Student: The target is a YCII-related domain-containing protein from Cellulomonas.

Target sequence: MSTTTTWTVLLYGDEASWKALDGPALEALDASHRTFVARCAADGHEILASEQLEYAATARVVRRSAGRPAAPTDGPFAETAEQLGGFYLVRTADGVALAQLVAEVLTEDADIRPSVDHSA

Starting nanobody, numbered sequentially along the chain: QVQLVESGGGLVQAGGSLRLSCAASGANAPFARMTWFRQAPGKEREFVAAVNWFSGSTTYLPSVKGRFTISRDNAKNTVYLQMSSLKPEDTAVYYCGGRGFMGYNDDERYRYWGQGTQVTVSS

Structure prediction before any mutation:
Amino acid sequence: MSTTTTWTVLLYGDEASWKALDGPALEALDASHRTFVARCAADGHEILASEQLEYAATARVVRRSAGRPAAPTDGPFAETAEQLGGFYLVRTADGVALAQLVAEVLTEDADIRPSVDHSA
Amino acid sequence: QVQLVESGGGLVQAGGSLRLSCAASGANAPFARMTWFRQAPGKEREFVAAVNWFSGSTTYLPSVKGRFTISRDNAKNTVYLQMSSLKPEDTAVYYCGGRGFMGYNDDERYRYWGQGTQVTVSS
């Protein structure tokens, strides 16, 4: 496993619950992410990018019907309680270890998937 | 405990330059995004420039684009604002703010603030 690949860590949660967090709870959430960043550096997981997304209601949504795009509408795209809140883009030789670290340190639900291998 | 300390403000003539610094202590890479704001007397605090800590991408208030440059030194946990071609309307207290990682509460988007540093541009 000397070869690295890029993994996307998609973070999900209930927006109503997030909006209700008080100051100490927000600080604890921040601390978990600071710990994640520090552990990534220590364990050889290279964070290439990270973004926090605005709440889903601010999104513009495009859907296809019969192969044709409908006019863009407001979000959310997903009709579930959990919404995409942000992501990390991570280069690592060990995606299983990365997923275990996410489970250990972060509190959000996560979908963690490698990039498609586009061998030319 | 994360703390932010601004420095580098002062009195400068129009057309001059200043370099502001914002040093963060208490954690490696304490924020996903570091931002400079300013507040002129009688006005609301306004966004000036931001830098993404990991990618290095930047965003600027249109009126300062081309005159101000935000940058970061990850090893020193420090963000800089290089200001040039300063105008009297740039006079303000400049604050650095840190947006927490995955901070989801709209009312507390910027939870880490410095005390500010005064920039005064004389005509």

Tutor: All structures and outcomes here are computed, with binding judged from predicted complexes rather than measured.

Student: What do F101P and Y104F, both in the binder's CDR3, do?

Tutor: They are predicted to diminish binding, so the starting design remains the reference. Binder F101 lies against target H33, R34 and V37, with a backbone hydrogen bond to D30. Binder Y104 nestles among target W18, L29 and Y55 and hydrogen-bonds to E108. Proline constrains the backbone and phenylalanine lacks the hydroxyl, but the variant has no reliable pose to show which matters.

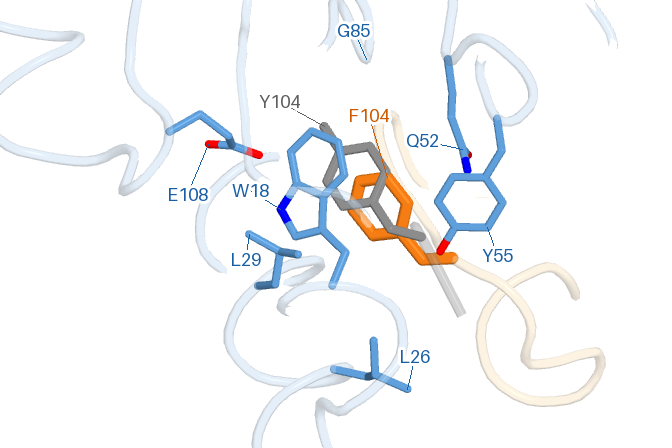
Binder Y104F near target W18, Y55 and E108, with the old side chain gray, the new one orange and target residues blue. These views use one predicted model apiece and draw its polar contacts as dashes; some don't hold up in repeat predictions, and the text doesn't count them.

Student: What about N52K in CDR2 with Y104R?

Tutor: The modelled interaction gets stronger, and this becomes the reference. Binder N52 hydrogen-bonds to target E51 and the S50 backbone; lysine instead forms a salt bridge with E51, a natural charge match. Binder R104 gives up the tyrosine's contacts and rests on target L26, while binder N105 picks up the target's L53 backbone and Y55. The gain could come from either mutation or from that rearrangement.

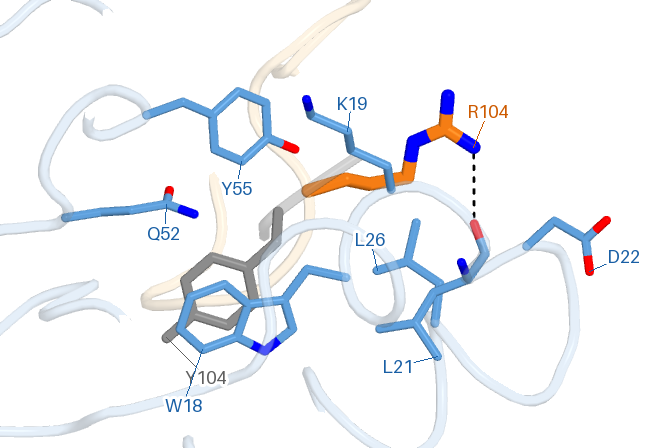
Binder Y104R with target W18, L26 and Y55.

Student: How do G100Y and D106E fare in CDR3?

Tutor: They underperform in silico and are dropped. In the reference, binder G100 only grazes target D30 and Q52, and binder D106 grazes target Y55. No dependable pose emerges for the variant. Tyrosine may be too bulky for the glycine's spot, though the longer acid at 106 could also contribute.

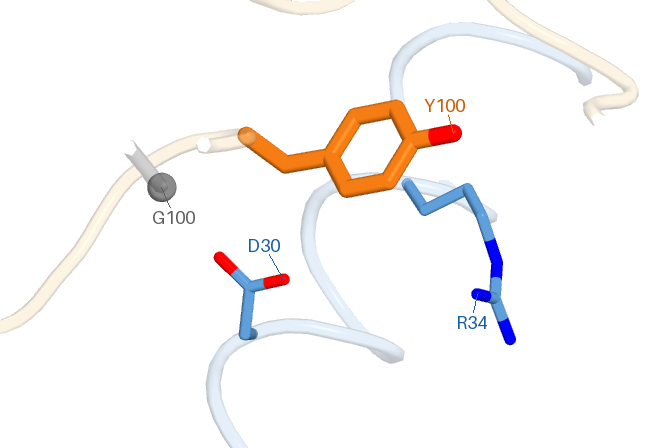
Binder G100Y beside target D30 and R34.

Student: And N105S with D106Y, in the same loop?

Tutor: Predicted binding weakens, so the reference stands. Binder N105 holds the target's L53 backbone and Y55, whereas serine merely brushes D30 and Q52. The new binder Y106 spreads over target Q52, E54 and Y55 and hydrogen-bonds to Q52 and the L53 backbone. It takes over much of the same surface, apparently without making up for the loss.

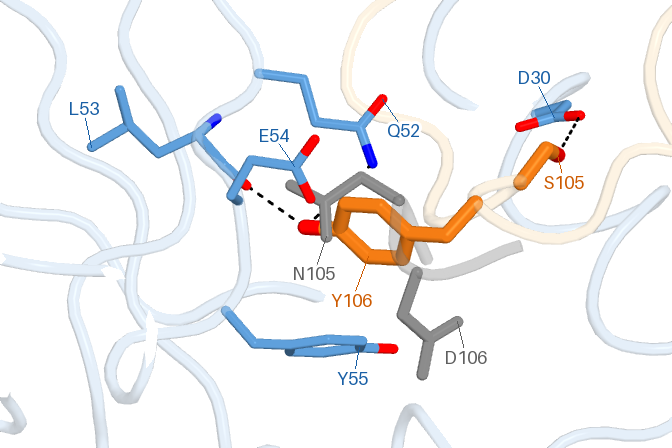
Binder N105S and D106Y near target Q52, L53 and Y55, with the old binder laid onto the new pose.

Student: What if F54L in CDR2 comes with F101L?

Tutor: The pair is predicted to diminish binding and is set aside. Binder F54 covers target V37, I47 and A49; leucine keeps the latter two and trades V37 for S50. At binder 101, leucine retains target V37 but loses H33 and Y88. Broad aromatic rings probably cover this largely nonpolar surface better.

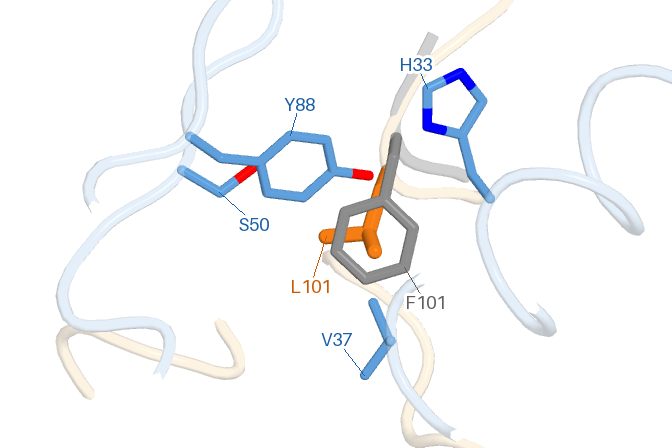
Binder F101L with target H33, V37 and Y88.

Student: What happens with K52H in CDR2, plus M102N and R111I in CDR3?

Tutor: The modelled interaction gets much weaker, and none is kept. Binder K52 and R111 form salt bridges with target E51 and D30 respectively, which mostly neutral histidine and nonpolar isoleucine would struggle to replace. Binder M102 tucks against target L11, H33, G85 and G86, where a short polar asparagine seems ill suited. With the new pose uncertain, these costs cannot be separated.

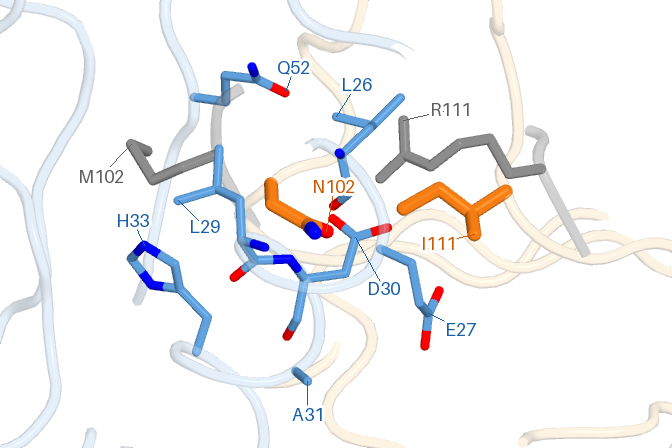
Binder M102N and R111I near target L26, D30 and H33, with the variant laid onto the earlier design's pose.

Student: How about A27Y in CDR1 and R99Y in CDR3?

Tutor: This trial underperforms in silico, leaving the reference unchanged. Both old residues make only glancing contact. Binder Y27 now leans on target R34, and binder Y99 lies against target Q52 and hydrogen-bonds to it. Binder N105 loses its backbone bond to target Y55, but the contacts don't clearly explain the decline.

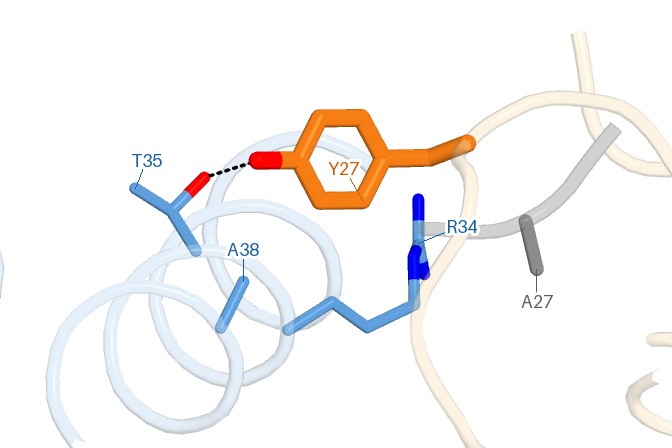
Binder A27Y beside target R34, T35 and A38.

Student: What comes of S55I in CDR2 with G100S?

Tutor: Binding is predicted to diminish, so both are discarded. Each turns a marginal contact into a closer one: binder I55 meets target A49, and binder S100 hydrogen-bonds to target D30. However, binder F54 loses target A49, binder K52 sits less snugly on target E51, and binder N105 loses its backbone bond to target Y55. The additions may be displacing more useful contacts.

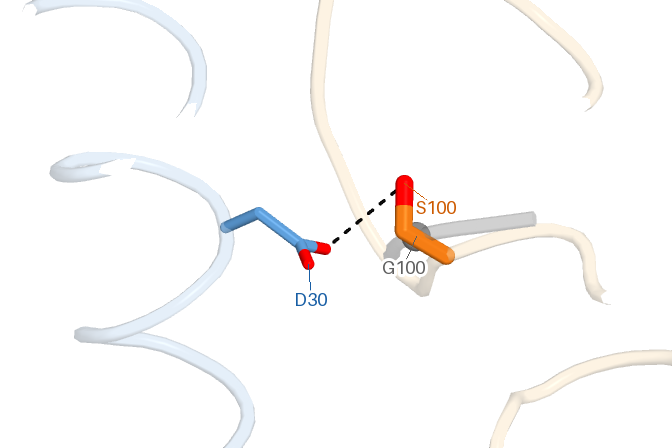
Binder G100S beside target D30.

Student: And G103L with D106Q, in CDR3?

Tutor: The modelled interaction gets weaker, and the reference stays. Binder G103 makes a backbone hydrogen bond to target Q52; leucine loses it and lies against L26 and D30. Binder Q106 gains a hydrogen bond to target E54, but binder F54 and F101 lose target A49 and Y88 respectively. Replacing a flexible glycine may reshape the loop and shift the whole fit.

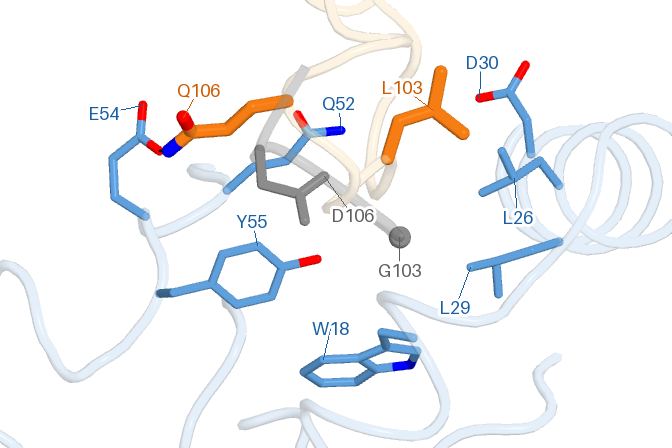
Binder G103L and D106Q with target L26, D30, Q52 and E54.

Student: What does G103K do alongside N105S?

Tutor: Together they underperform badly in silico and are not retained. The variant cannot be placed with confidence. In the reference, these binder positions fasten CDR3 to target Q52, L53 and Y55, largely through backbone hydrogen bonds, so changing both plausibly loosens that attachment.

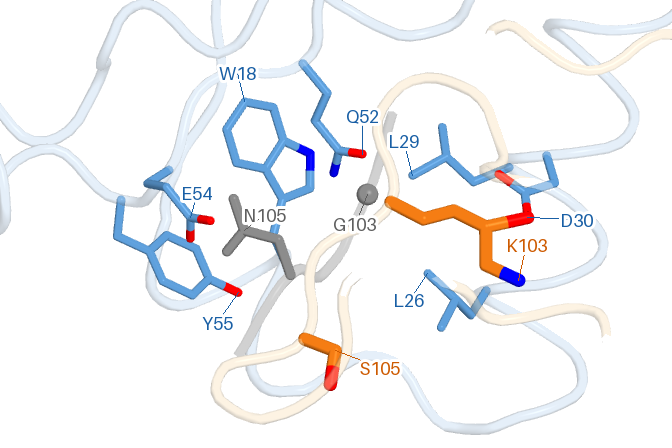
Binder G103K and N105S near target Q52, E54 and Y55.

Student: How does F101N with N105G turn out?

Tutor: Predicted binding falls sharply, so we keep the reference. Asparagine removes the binder ring that sits among target H33, V37 and Y88, and glycine removes the side chain beside target Y55. No trustworthy pose results, perhaps because CDR3 loses support in both places.

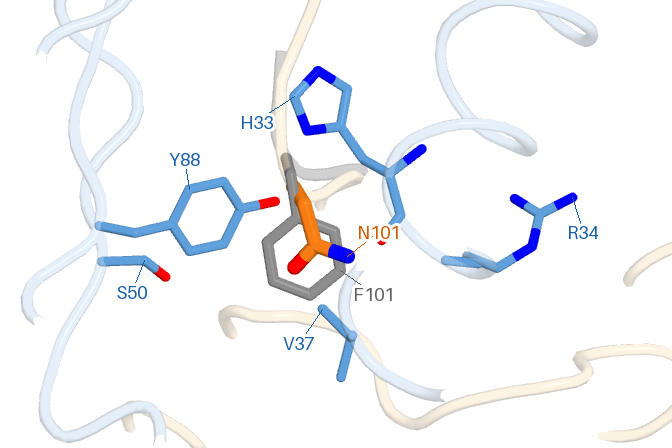
Binder F101N with target H33, V37 and Y88.

Student: What about R99P, D106N and Y112L, all in CDR3?

Tutor: The modelled interaction gets far weaker, and they are dropped. Binder R99 and D106 only skim target Q52 and Y55 respectively, while binder Y112 hydrogen-bonds to target E27, D30 and R34. Leucine cannot make those side-chain bonds, and proline may distort the loop's base. The pose is too uncertain to single out a cause.

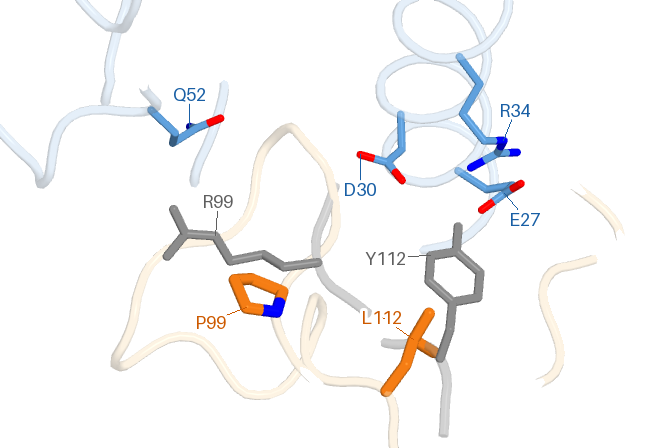
Binder Y112L and R99P near target E27, D30, R34 and Q52.

Student: And R33A in CDR1, together with F101Y and Y112V?

Tutor: These are predicted to boost binding, and all enter the new reference. Binder Y101 keeps the ring's contacts with target H33, V37 and Y88 and extends to S50. Binder 33 has no steady target contact before or after, and binder R104 gains a hydrogen bond to the target's K19 backbone. Binder V112 gives up the tyrosine's hydrogen bonds, so those are dispensable in this combination and may not explain the previous trial. No single mutation can take the credit.

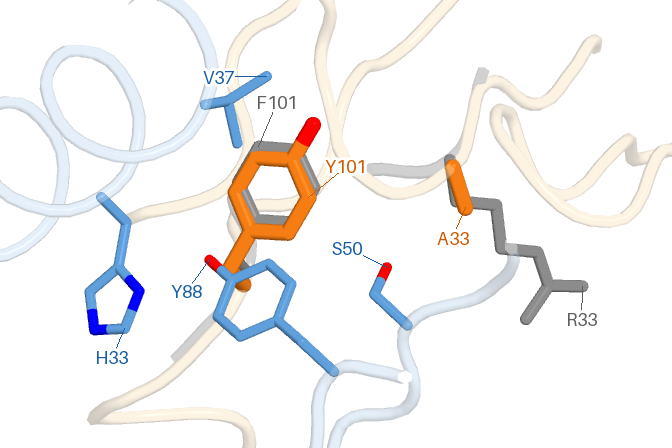
Binder F101Y and R33A with target H33, V37, S50 and Y88.

Student: What is the effect of F54R with G100L?

Tutor: They are predicted to diminish binding greatly, and the reference holds. No credible pose is found. Arginine would bring a charge to the nonpolar patch of target V37, I47 and A49 that binder F54 covers. Leucine adds bulk at binder 100, where tyrosine and serine also featured in weaker designs.

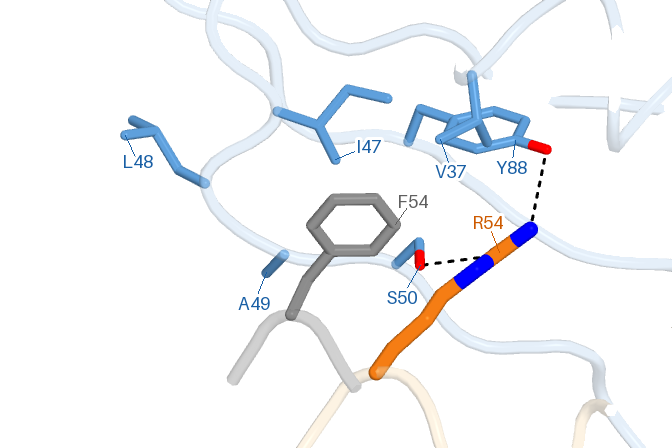
Binder F54R with target V37, I47 and A49.

Student: How about A32E in CDR1, with G103A and D106Y?

Tutor: The combination underperforms in silico and is left behind. Binder 32 goes from grazing target S50 to pressing on it, but brings a negative charge close to target E51, which is probably repulsive. Binder A103 preserves the backbone bond to target Q52, and binder Y106 adds the target's E54 and L53 backbone to the existing Y55 contact. Meanwhile, binder N28 and A29 lose their hold on the target helix carrying R34 and V37.

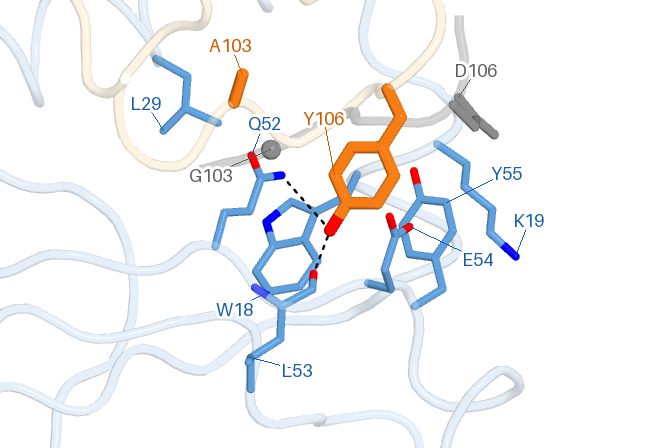
Binder D106Y and G103A near target Q52, L53, E54 and Y55.

Student: What do F31P in CDR1 and R109N in CDR3 do?

Tutor: The modelled interaction gets stronger, making this the reference. Neither old residue touches the target steadily. The small, neutral binder N109 now hydrogen-bonds to target Q52, while binder P31 stays out of steady contact and might act by stiffening its loop. Binder Y101 gains a backbone bond to target D30, and binder R111 gains a salt bridge with target E27 and a bond to the G23 backbone. Some contacts go, including binder N105's bond to the target's L53 backbone, and the mutations' separate shares are unknown.

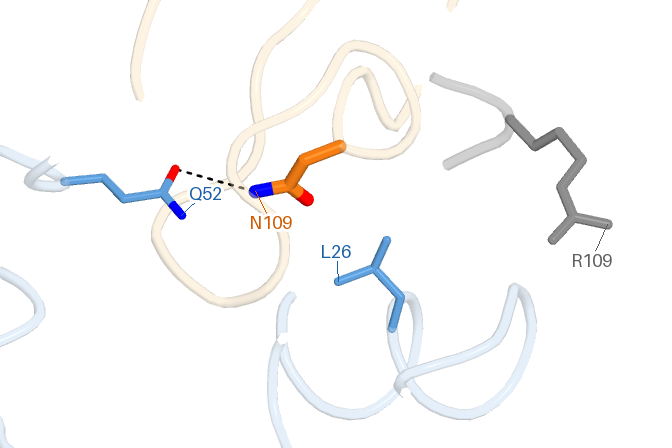
Binder R109N with target L26 and Q52, with the old binder laid onto the new pose.

Student: And N28R in CDR1 with G103S?

Tutor: They underperform severely in silico, so neither is adopted, and the pose is unreliable. Binder N28 just brushes target R34, T35 and A38, so arginine could meet repulsion from R34. Serine might disturb the backbone geometry with which binder G103 bonds to target Q52.

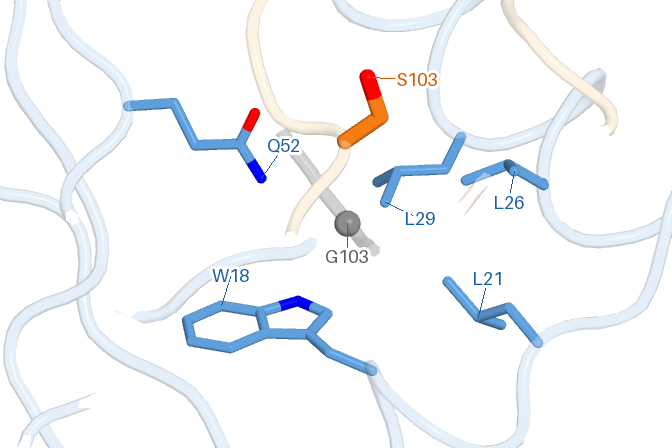
Binder G103S near target W18, L29 and Q52, with the variant laid onto the earlier design's pose.

Student: Which design is best overall?

Tutor: The one carrying F31P, R33A, N52K, F101Y, Y104R, R109N and Y112V. It far outperforms the start in silico, with a confidently predicted interface.

Final sequence: QVQLVESGGGLVQAGGSLRLSCAASGANAPPAAMTWFRQAPGKEREFVAAVKWFSGSTTYLPSVKGRFTISRDNAKNTVYLQMSSLKPEDTAVYYCGGRGYMGRNDDENYRVWGQGTQVTVSS

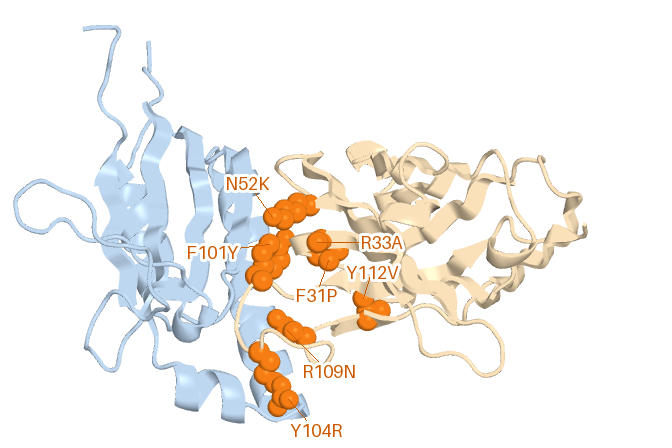
The final complex, with the target pale blue, the binder pale orange and side chains that differ from the start as orange spheres.

Student: So what does this target want from a binder?

Tutor: The predictions favor aromatic rings at binder 54, over target V37, I47 and A49, and at binder 101, against target H33, V37 and Y88. Binder M102 supplies a flexible nonpolar chain beside target L11, W18 and H33. Positive charges suit binder 52 and 111, facing target E51 and E27, while binder R104 reaches the target's K19 and L21 backbone. Binder G103, N105 and N109 provide hydrogen bonds along target Q52, E54 and Y55.

They disfavor replacing the binder's glycines at 100 and 103, shrinking its N105, losing its rings at 54 and 101, or placing an acid near target E51. Because mutations always come in groups, these preferences are inferences. Extra contacts alone are a poor guide, since several predicted setbacks add new ones while disturbing the existing fit.